# Designing an antibody against the EIIB component of a PTS system

Methionine was the signature residue of this site. Its flexible, oily side chain turned up again and again across a largely helical surface, with a few polar and charged neighbors in between. The surface belonged to the EIIB component of a phosphotransferase system (PTS), and the binder was an antibody Fv.

Target sequence: MKKILLCCAAGMSTSMVVQRMEKAAKEKNIAVEIDAVGLEEFSEQISGCDCCLLGPQIKYKLADFAPLAGKLNKPIAVINMMDYGMMNGEKILAEAISMIENARIAQ

Starting design: VH: QVQLVQSGAEVKKPGASVKVSCKAFGYNFLDSFIHWVRQAPGQGLEWVGWILPDLGSTRYAQKFQGRVTMTRDTSISTAYMELSRLRSDDTAVYYCARNDLFGGLRLDSWGQGTMVTVSS VL: DIQMTQSPSSVSASVGDRVTIACQASQYIDDFLNWYQQRPGKAPQLLIYKATSLQSGVPSRFSGSGSGTDFTLTINSLQPEDFATYYCQQNDDGVFTFGGGTKLEIK

This is the structural model for those sequences.
């Protein structure tokens, strides 16, 4: 089970992105749990997840969040703006899986 | 208020090119896709493609690949669609429409349309 | 590319009637389907997004239903301004596709 934290501004697009990622995971038989949270939940939630993806609306928070994620050995990245806007759940999921796998190898 | 204002009607001969503009008001131009959709007289809506102004990235319907070019000028919040090697069946109203990057894959604001007539 | 089939291609109805318009996708598209209204000589306007969500400012007599491949737009208690052409639209992998349209005419 891979646990992905998606940190975004509130809105319809976040739930649609999660829906498209879950569809891609089901089609590929990948066990995932995706939790979408706002900025205020990041610090509390990151320790229970394998990676964090930031929505492009809050890309400016990467500098603030990366040190916290780094202390916990949790990879963090901003979702590609085009993939987010077009709800390319397959690409977004693939990137999250790659981040998790690379972090596990480096440990 | 979000508003998209398009350039005026065009009359062209077969083999020519046309460039239609779409100026955006009332939102951050970089935070939305601009789609182009055309409608031939008496016909339905046909998607031509989109541009993401922030990145300049584009996607075109396969039918238009190689004939359409979408560009933008971010300094004046304006998107452009250029269609080359025009044929009589390119006669249509060409609309631009906004797809807010965070608004869930919907075309929530439309320009008034630009009539392009291709005649011999 | 996904094909969108609308039926009927036209329908005649009276003010006060209830009208149902169908849209069928050639492949599974979840609930990522939108409906647009186009009055004669006007640009299209968004009515419904994500199959069932009403766009801001759209009267409650409009409703959408369905998921997967079969979708329905319902107009309760038709008003004179509702005589227009209606289009469904879907997105898949960054490619948008419209249905052929349904023309709603006054009887």
């Amino acid at each position: 089970m891979k646990k992905i934290l998606l940190c975004c501004a509130a809105g319809m697009s976040t739930s649609m992105v999660v829906q498209r990622m879950e569809k891609a995971a089901k089609e590929k038989n990948i066990a995932v749990e995706i939790d979408a949270v706002g900025l205020e939940e990041f610090s509390e939630q990151i320790s229970g997840c394998d990676c964090c993806l930031l929505g492009p609306q809050i890309k400016y928070k990467l500098a603030d969040f990366a040190p916290l994620a780094g202390k916990l050995n949790k990879p963090i990245a901003v979702i590609n703006m085009m993939d987010y806007g077009m709800m390319n759940g397959e690409k977004i999921l693939a990137e999250a899986i790659s981040m998790i796998e690379n972090a596990r190898i480096a440990q | 208020q979000v508003q998209l204002v398009q350039s005026g009607a065009e009359v062209k001969k077969p083999g020519a090119s046309v460039k239609v503009s779409c100026k955006a008001f009332g939102y951050n131009f970089l935070d939305s896709f601009i789609h182009w959709v055309r409608q031939a007289p008496g016909q339905g809506l046909e998607w031509v493609g989109w541009i993401l102004p922030d990145l300049g990235s584009t996607r075109y319907a396969q039918k238009f690949q190689g004939r359409v070019t979408m560009t933008r000028d971010t300094s004046i919040s304006t998107a452009y669609m250029e269609l080359s090697r025009l044929r009589s069946d390119d006669t249509a109203v060409y609309y631009c429409a906004r797809n807010d990057l965070f608004g869930g894959l919907r075309l929530d604001s439309w320009g008034q349309g630009t009539m392009v007539t291709v005649s011999s | 590319d996904i094909q969108m089939t609308q039926s009927p291609s036209s329908v005649s109805a009276s003010v006060g009637d209830r009208v149902t318009i169908a849209c069928q996708a050639s492949q599974y598209i979840d609930d990522f389907l939108n409906w647009y209204q186009q009055r004669p000589g006007k640009a299209p306007q968004l009515l419904i997004y994500k199959a069932t969500s009403l766009q801001s400012g759209v009267p409650s007599r409009f409703s959408g239903s369905g998921s997967g491949t079969d979708f329905t737009l319902t107009i309760n208690s038709l008003q004179p301004e509702d005589f227009a052409t209606y289009y469904c639209q879907q997105n898949d992998d960054g490619v948008f596709t419209f249905g052929g349209g349904t023309k709603l005419e006054i009887k």

Every structure, and every verdict on whether binding rose, fell or held, was computed rather than measured. Heavy and light chain residues carry the prefixes H: and L:, target residues carry none, and numbering runs sequentially along each chain. Each mutant was built on and compared with the best design so far, called the reference.

At the start, H:F33, H:W50 and their neighbors covered the target stretch from M81 to M87, while the backbone of CDR-H3 hydrogen-bonded to S13. The light chain mainly faced M12, M16, Q19 and R20.

Mutant 1. L:D30P replaced a CDR-L1 aspartate that only grazed Q19. The predicted classification was affinity-reducing, and the starting design remained the reference. The proline rested against K23, but H:G103 and H:G104 lost their backbone hydrogen bonds to S13, and L:F32 came off M16. Proline restricts the backbone, so it may have reshaped the loop and shifted the wider fit.

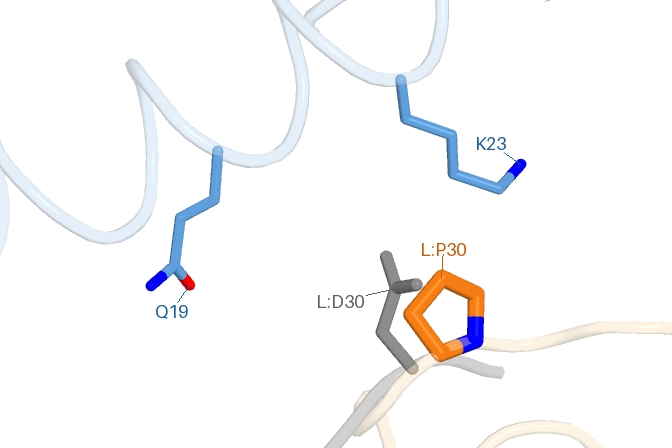
L:D30P near Q19 and K23, with the old side chain in gray, the new one in orange and target residues in blue. Here and below, any dashes link polar atoms that lie close in one sampled model; the text goes by what most predictions agree on, which may be fewer bonds.

Mutant 2. H:L55E put glutamate in place of a CDR-H2 leucine that had no consistent contact with the target. The replacement made predicted binding stronger and entered the reference. The glutamate merely brushed N80, M81 and M82, too little to explain the gain. A charged group may simply have suited this rim position better than an unused hydrophobic one.

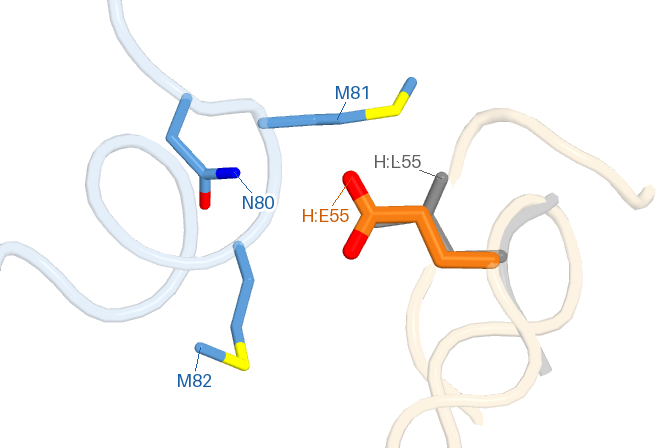
H:L55E beside target residues N80, M81 and M82.

Mutant 3. L:G94I added a branched side chain to a CDR-L3 glycine that lay just within reach of M86. The sequence containing it was predicted to bind far more loosely and was dropped. Isoleucine did press against M86, but H:L105 lost a contact with M16, and L:D30 a hydrogen bond to Q19. The added bulk, or the loss of glycine's backbone freedom, probably disturbed the fit elsewhere.

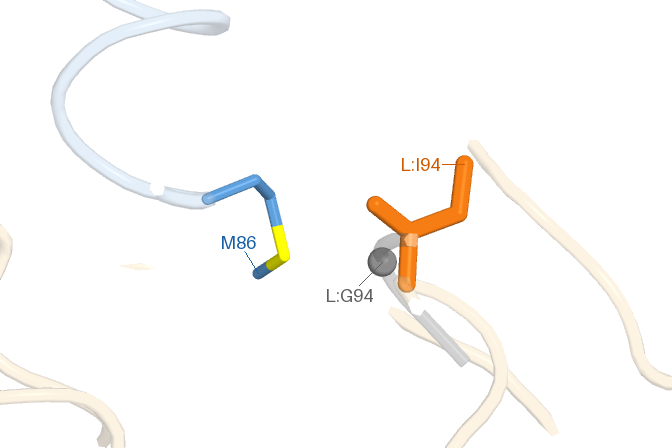
L:G94I beside target residue M86.

Mutant 4. H:F33Y added a hydroxyl to the CDR-H1 ring that lay across M82, G85 and M86. The takeaway was that computed binding deteriorated sharply, so phenylalanine stayed. The mutant could not be placed reliably on the target, leaving no contacts to read. A hydroxyl buried without a hydrogen-bond partner is costly, which was a plausible problem on this oily patch.

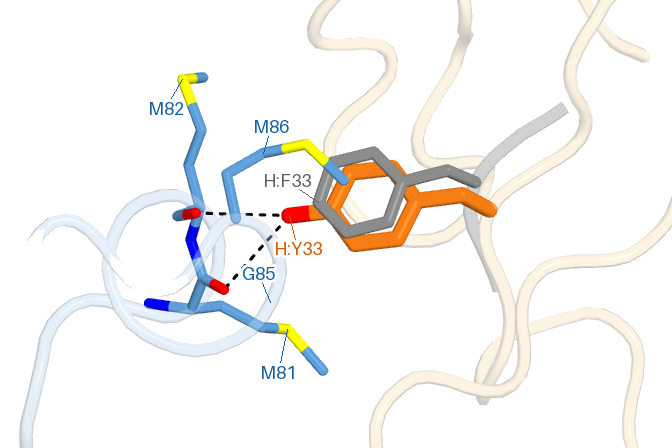
H:F33Y with target residues M81, M82, G85 and M86.

Mutant 5. H:L30F and L:F32L came together. The CDR-H1 leucine had skimmed M81, while the CDR-L1 phenylalanine had covered M16, Q19 and R20. The prediction classed the pair as affinity-reducing, and neither was kept. H:F30 found no lasting contact, and L:L32 reached only R20. Thinner coverage of that helix was a reasonable suspect, though the two effects could not be separated.

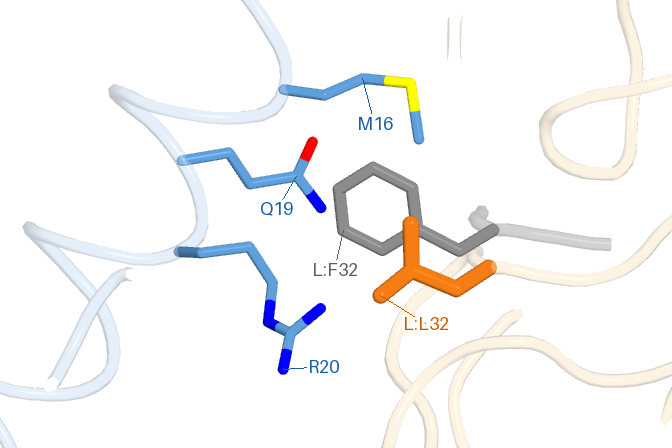
L:F32L with target residues M16, Q19 and R20.

Mutant 6. H:L101D introduced aspartate in CDR-H3, where leucine had nestled against M81 and G85 and made a backbone hydrogen bond to S13. It made predicted binding much weaker and was discarded. No trustworthy bound arrangement emerged. The likely difficulty was stripping water from a carboxylate to set it against a nonpolar surface.

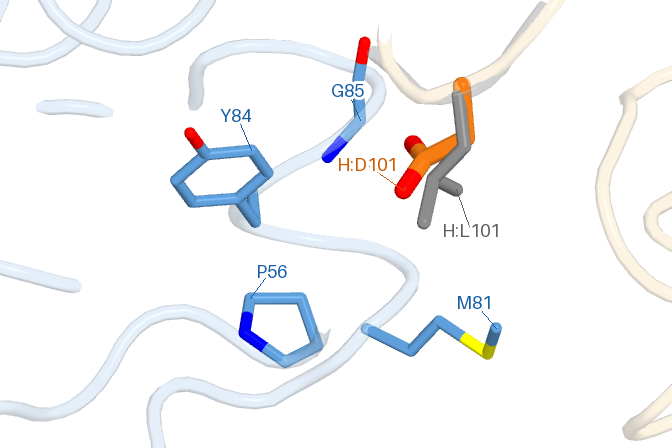
H:L101D, laid onto the earlier design's pose, with target residues P56, M81, Y84 and G85.

Mutant 7. H:L101V shortened that same leucine, the partner of M81 and G85, by one carbon. The sequence containing it was predicted to bind more tightly and became the reference, with H:L55E still in place. Valine preserved both contacts and the backbone bond to S13, and H:D31 now leaned on M81. The more compact side chain may have let neighboring loops settle closer.

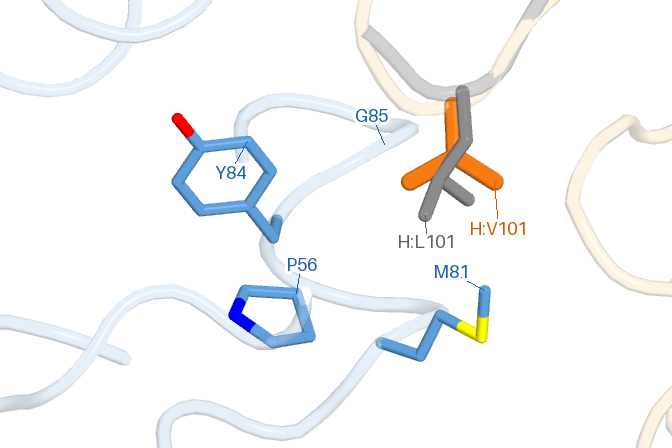
H:L101V with target residues P56, M81, Y84 and G85.

Mutant 8. L:Y28Q exchanged a CDR-L1 tyrosine, in glancing contact with K23, for glutamine. Here the takeaway was that predicted binding held steady, and the reference did not change. Glutamine touched K23 just as lightly, suggesting that the aromatic ring had contributed little at this edge of the interface.

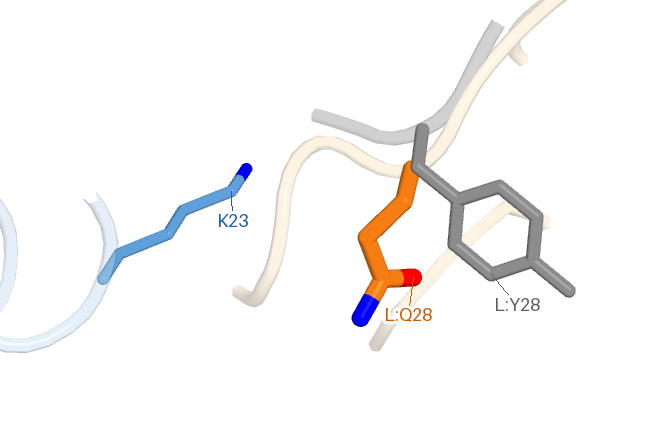
L:Y28Q beside target residue K23.

Mutant 9. H:W50E put glutamate in place of the CDR-H2 tryptophan that rested on M82 and M86. Its computed classification was strongly affinity-reducing, so tryptophan stayed. Glutamate held only M86, while H:D31 left M81 and L:F96 left M86. Methionines pack well against aromatic faces, and a small charged group was probably a poor substitute for that platform.

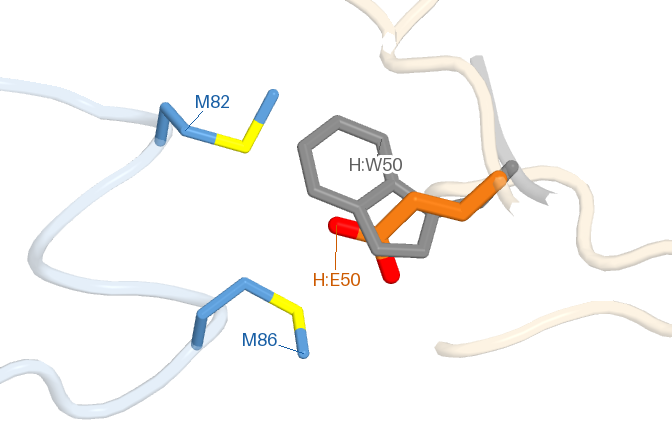
H:W50E with target residues M82 and M86.

Mutant 10. L:F32W enlarged the ring that spanned M16, Q19 and R20. It made predicted binding essentially no different and was not adopted. Tryptophan kept those partners and added M87, and L:Y49 gained M16, but H:G103 and H:G104 gave up their backbone bonds to S13. The gains and losses may have canceled, or neither may have mattered much.

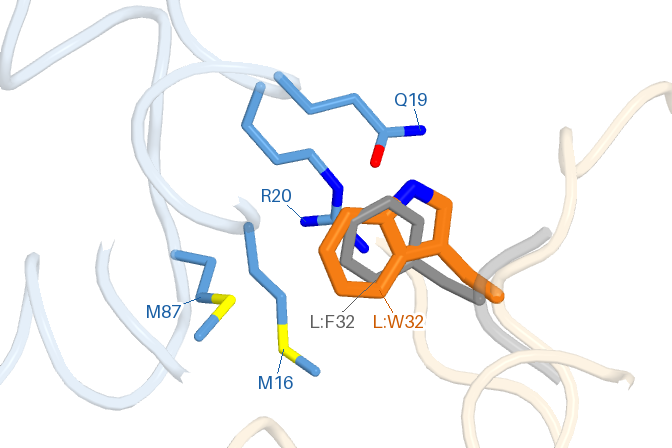
L:F32W with target residues M16, Q19, R20 and M87.

Mutant 11. H:G104N and L:Y28N changed a CDR-H3 glycine whose backbone bonded to S13 and the tyrosine that grazed K23. The sequence containing both was predicted to bind far more loosely and was set aside. H:N104 contacted M12, S13 and M16 and hydrogen-bonded to the S13 backbone, but H:F102 and H:G103 lost their own bonds to S13. L:N28 still only skimmed K23. Crowding around S13 seemed the likelier cause, since L:Y28 had tolerated glutamine, but neither replacement was tested alone.

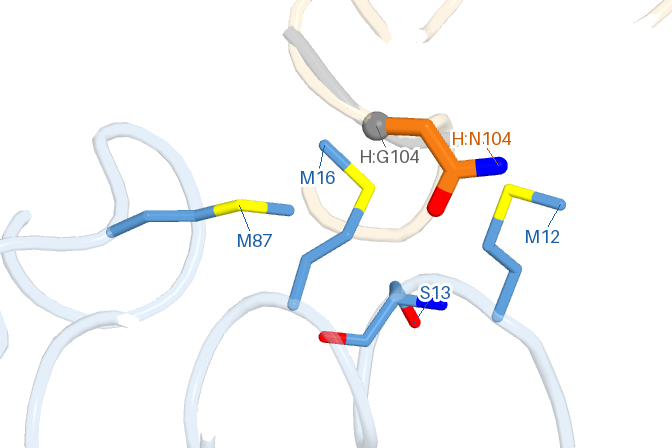
H:G104N with target residues M12, S13, M16 and M87.

Mutant 12. H:W50F swapped the tryptophan on M82 and M86 for a smaller aromatic. The takeaway was that modelled binding stayed about level, and the reference kept tryptophan. Phenylalanine reached both methionines, although L:F96 lost M86. Set beside the glutamate result, this suggested that a nonpolar ring mattered more here than its exact size.

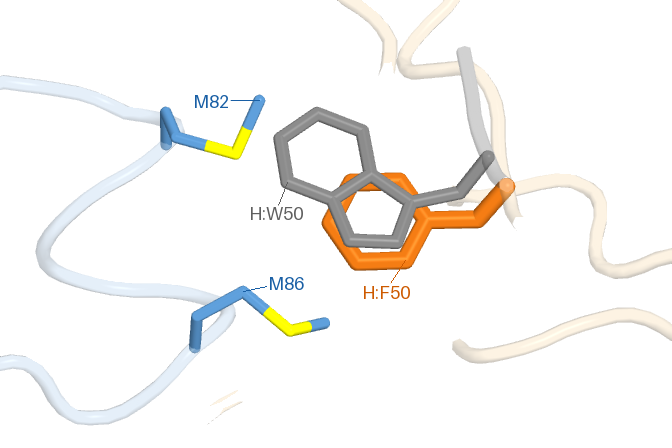
H:W50F with target residues M82 and M86.

Mutant 13. H:V101Y placed a large ring where valine touched M81 and G85 and bonded through its backbone to S13. The predicted classification was strongly affinity-reducing, and valine stayed. Tyrosine lay against M81, Y84 and G85 and hydrogen-bonded to the M81 backbone, while H:E55 closed in on M81 and L:Y28 on K23. However, H:D31 lost M81, H:F102 lost P56, and H:G103 lost its bond to S13. Despite its new contacts, the ring probably wedged CDR-H3 out of position.

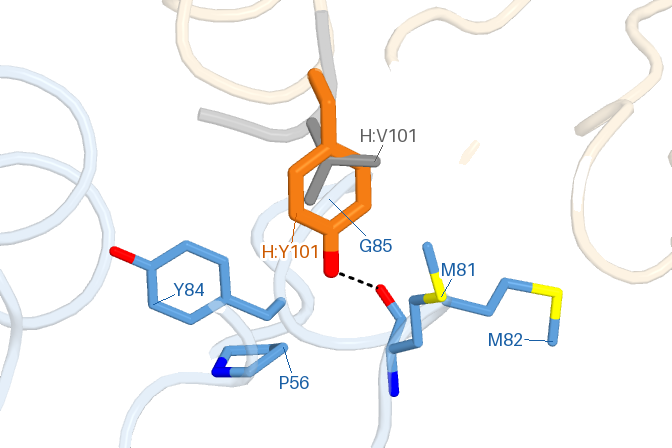
H:V101Y with target residues P56, M81, M82, Y84 and G85.

Mutant 14. H:L30W and H:F33L altered two CDR-H1 residues, the leucine that brushed M81 and the phenylalanine across M82, G85 and M86. Together they made predicted binding much weaker, and both were dropped. The modelled complex was too uncertain to interpret. Losing the ring of H:F33 could have been responsible, but so could adding the bulky tryptophan.

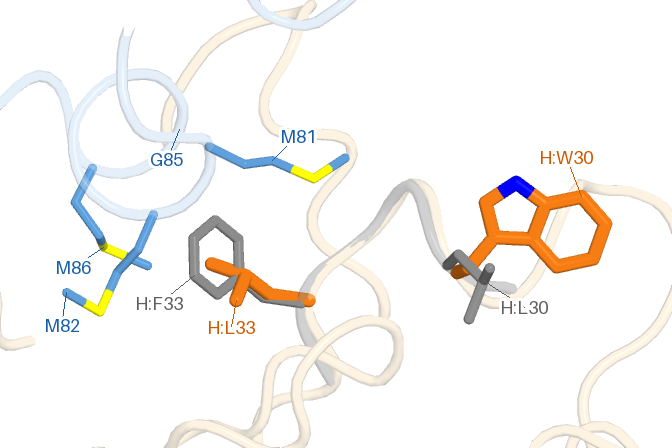
H:F33L and H:L30W, laid onto the earlier design's pose, with target residues M81, M82, G85 and M86.

Mutant 15. H:S57N and L:N91E replaced a CDR-H2 serine at the fringe of M82 and a CDR-L3 asparagine that hydrogen-bonded to R20. The sequence containing them was predicted to bind more tightly, and both joined the reference. H:N57 settled against M82 and L:E91 formed a salt bridge with R20, although H:G103 and H:G104 lost their bonds to S13. Charge pairing, fuller coverage of the methionine, or both could have supplied the gain.

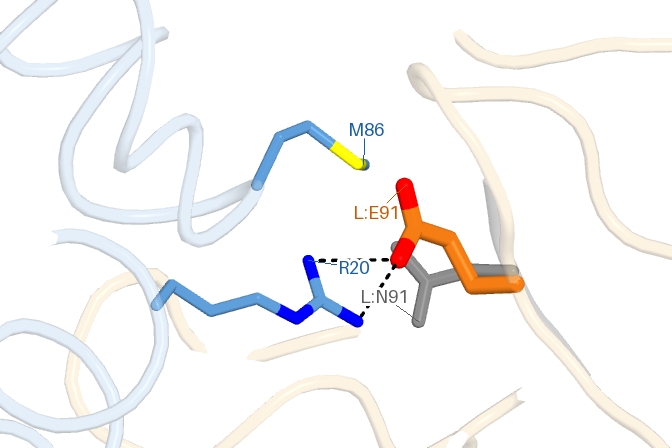
L:N91E with target residues R20 and M86.

Mutant 16. H:V101L restored the original leucine where valine sat against M81 and G85. The takeaway was that predicted binding deteriorated, so valine remained. Leucine touched the same two residues, so the contacts did not explain the difference. The result did agree with mutant 7 in pointing to a preference for the smaller hydrophobic side chain.

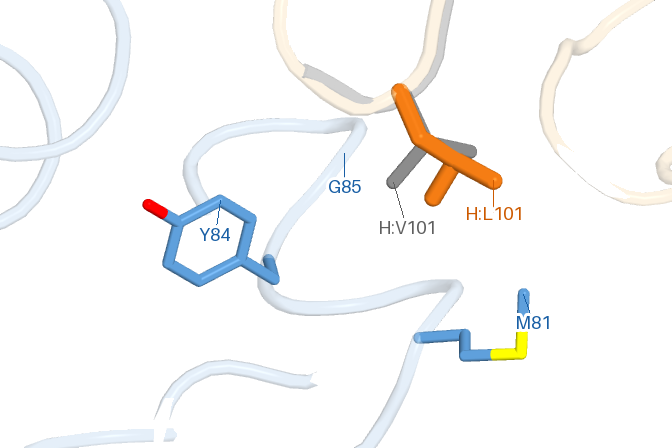
H:V101L with target residues M81, Y84 and G85.

Mutant 17. L:E91D shortened the glutamate that paired with R20. It made no appreciable difference to computed binding, and glutamate was retained. Aspartate also formed the salt bridge, perhaps because the long, flexible arginine could adjust to either acid.

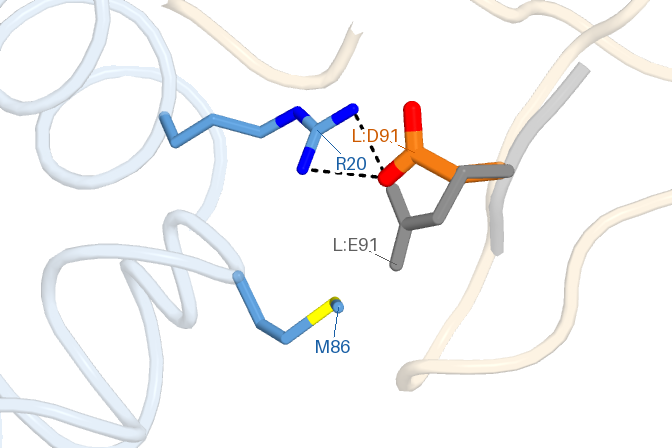
L:E91D with target residues R20 and M86.

The best design overall was mutant 15, which carried H:L55E, H:S57N, H:L101V and L:N91E. It was predicted to bind far better than the starting design, and its interface was modelled with confidence.

Final design: VH: QVQLVQSGAEVKKPGASVKVSCKAFGYNFLDSFIHWVRQAPGQGLEWVGWILPDEGNTRYAQKFQGRVTMTRDTSISTAYMELSRLRSDDTAVYYCARNDVFGGLRLDSWGQGTMVTVSS VL: DIQMTQSPSSVSASVGDRVTIACQASQYIDDFLNWYQQRPGKAPQLLIYKATSLQSGVPSRFSGSGSGTDFTLTINSLQPEDFATYYCQQEDDGVFTFGGGTKLEIK

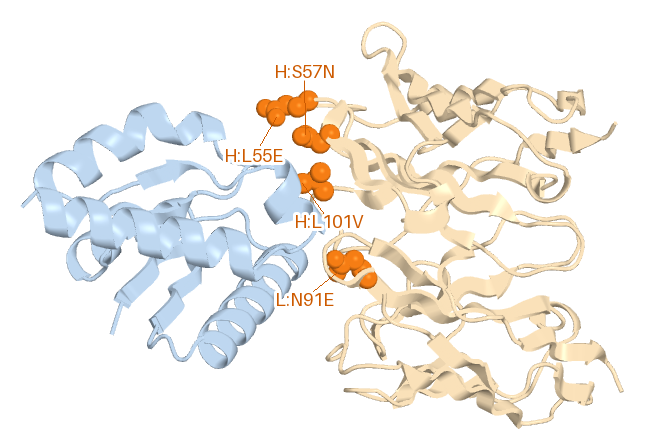
The whole final complex, with the target in pale blue, the binder in pale orange and side chains that differ from the start as orange spheres.

For this target, the predictions favored a close-fitting nonpolar cover over the methionines. Aromatic rings carried the contact with M82 and M86: phenylalanine at H:33, and tryptophan or phenylalanine at H:50. Against M81 and G85, compact valine at H:101 did best. H:F102, on P56, Q57 and Y84, and H:L105, on M86 and M87, extended the cover but were never varied.

On the light chain, the predictions favored phenylalanine or tryptophan at L:32, across M16, Q19 and R20. Either acid at L:91 paired with R20, though the gain was seen only together with asparagine at H:57. At the rim, glutamate was preferred to leucine at H:55.

The predictions argued against acids at H:50 or H:101, tyrosine at H:33 or H:101, proline at L:30, and bulk in place of L:G94 or, less certainly, H:G104. Several mutants gained local contacts and still lost predicted affinity, so the favored side chains were those that suited their patch of the target without crowding it.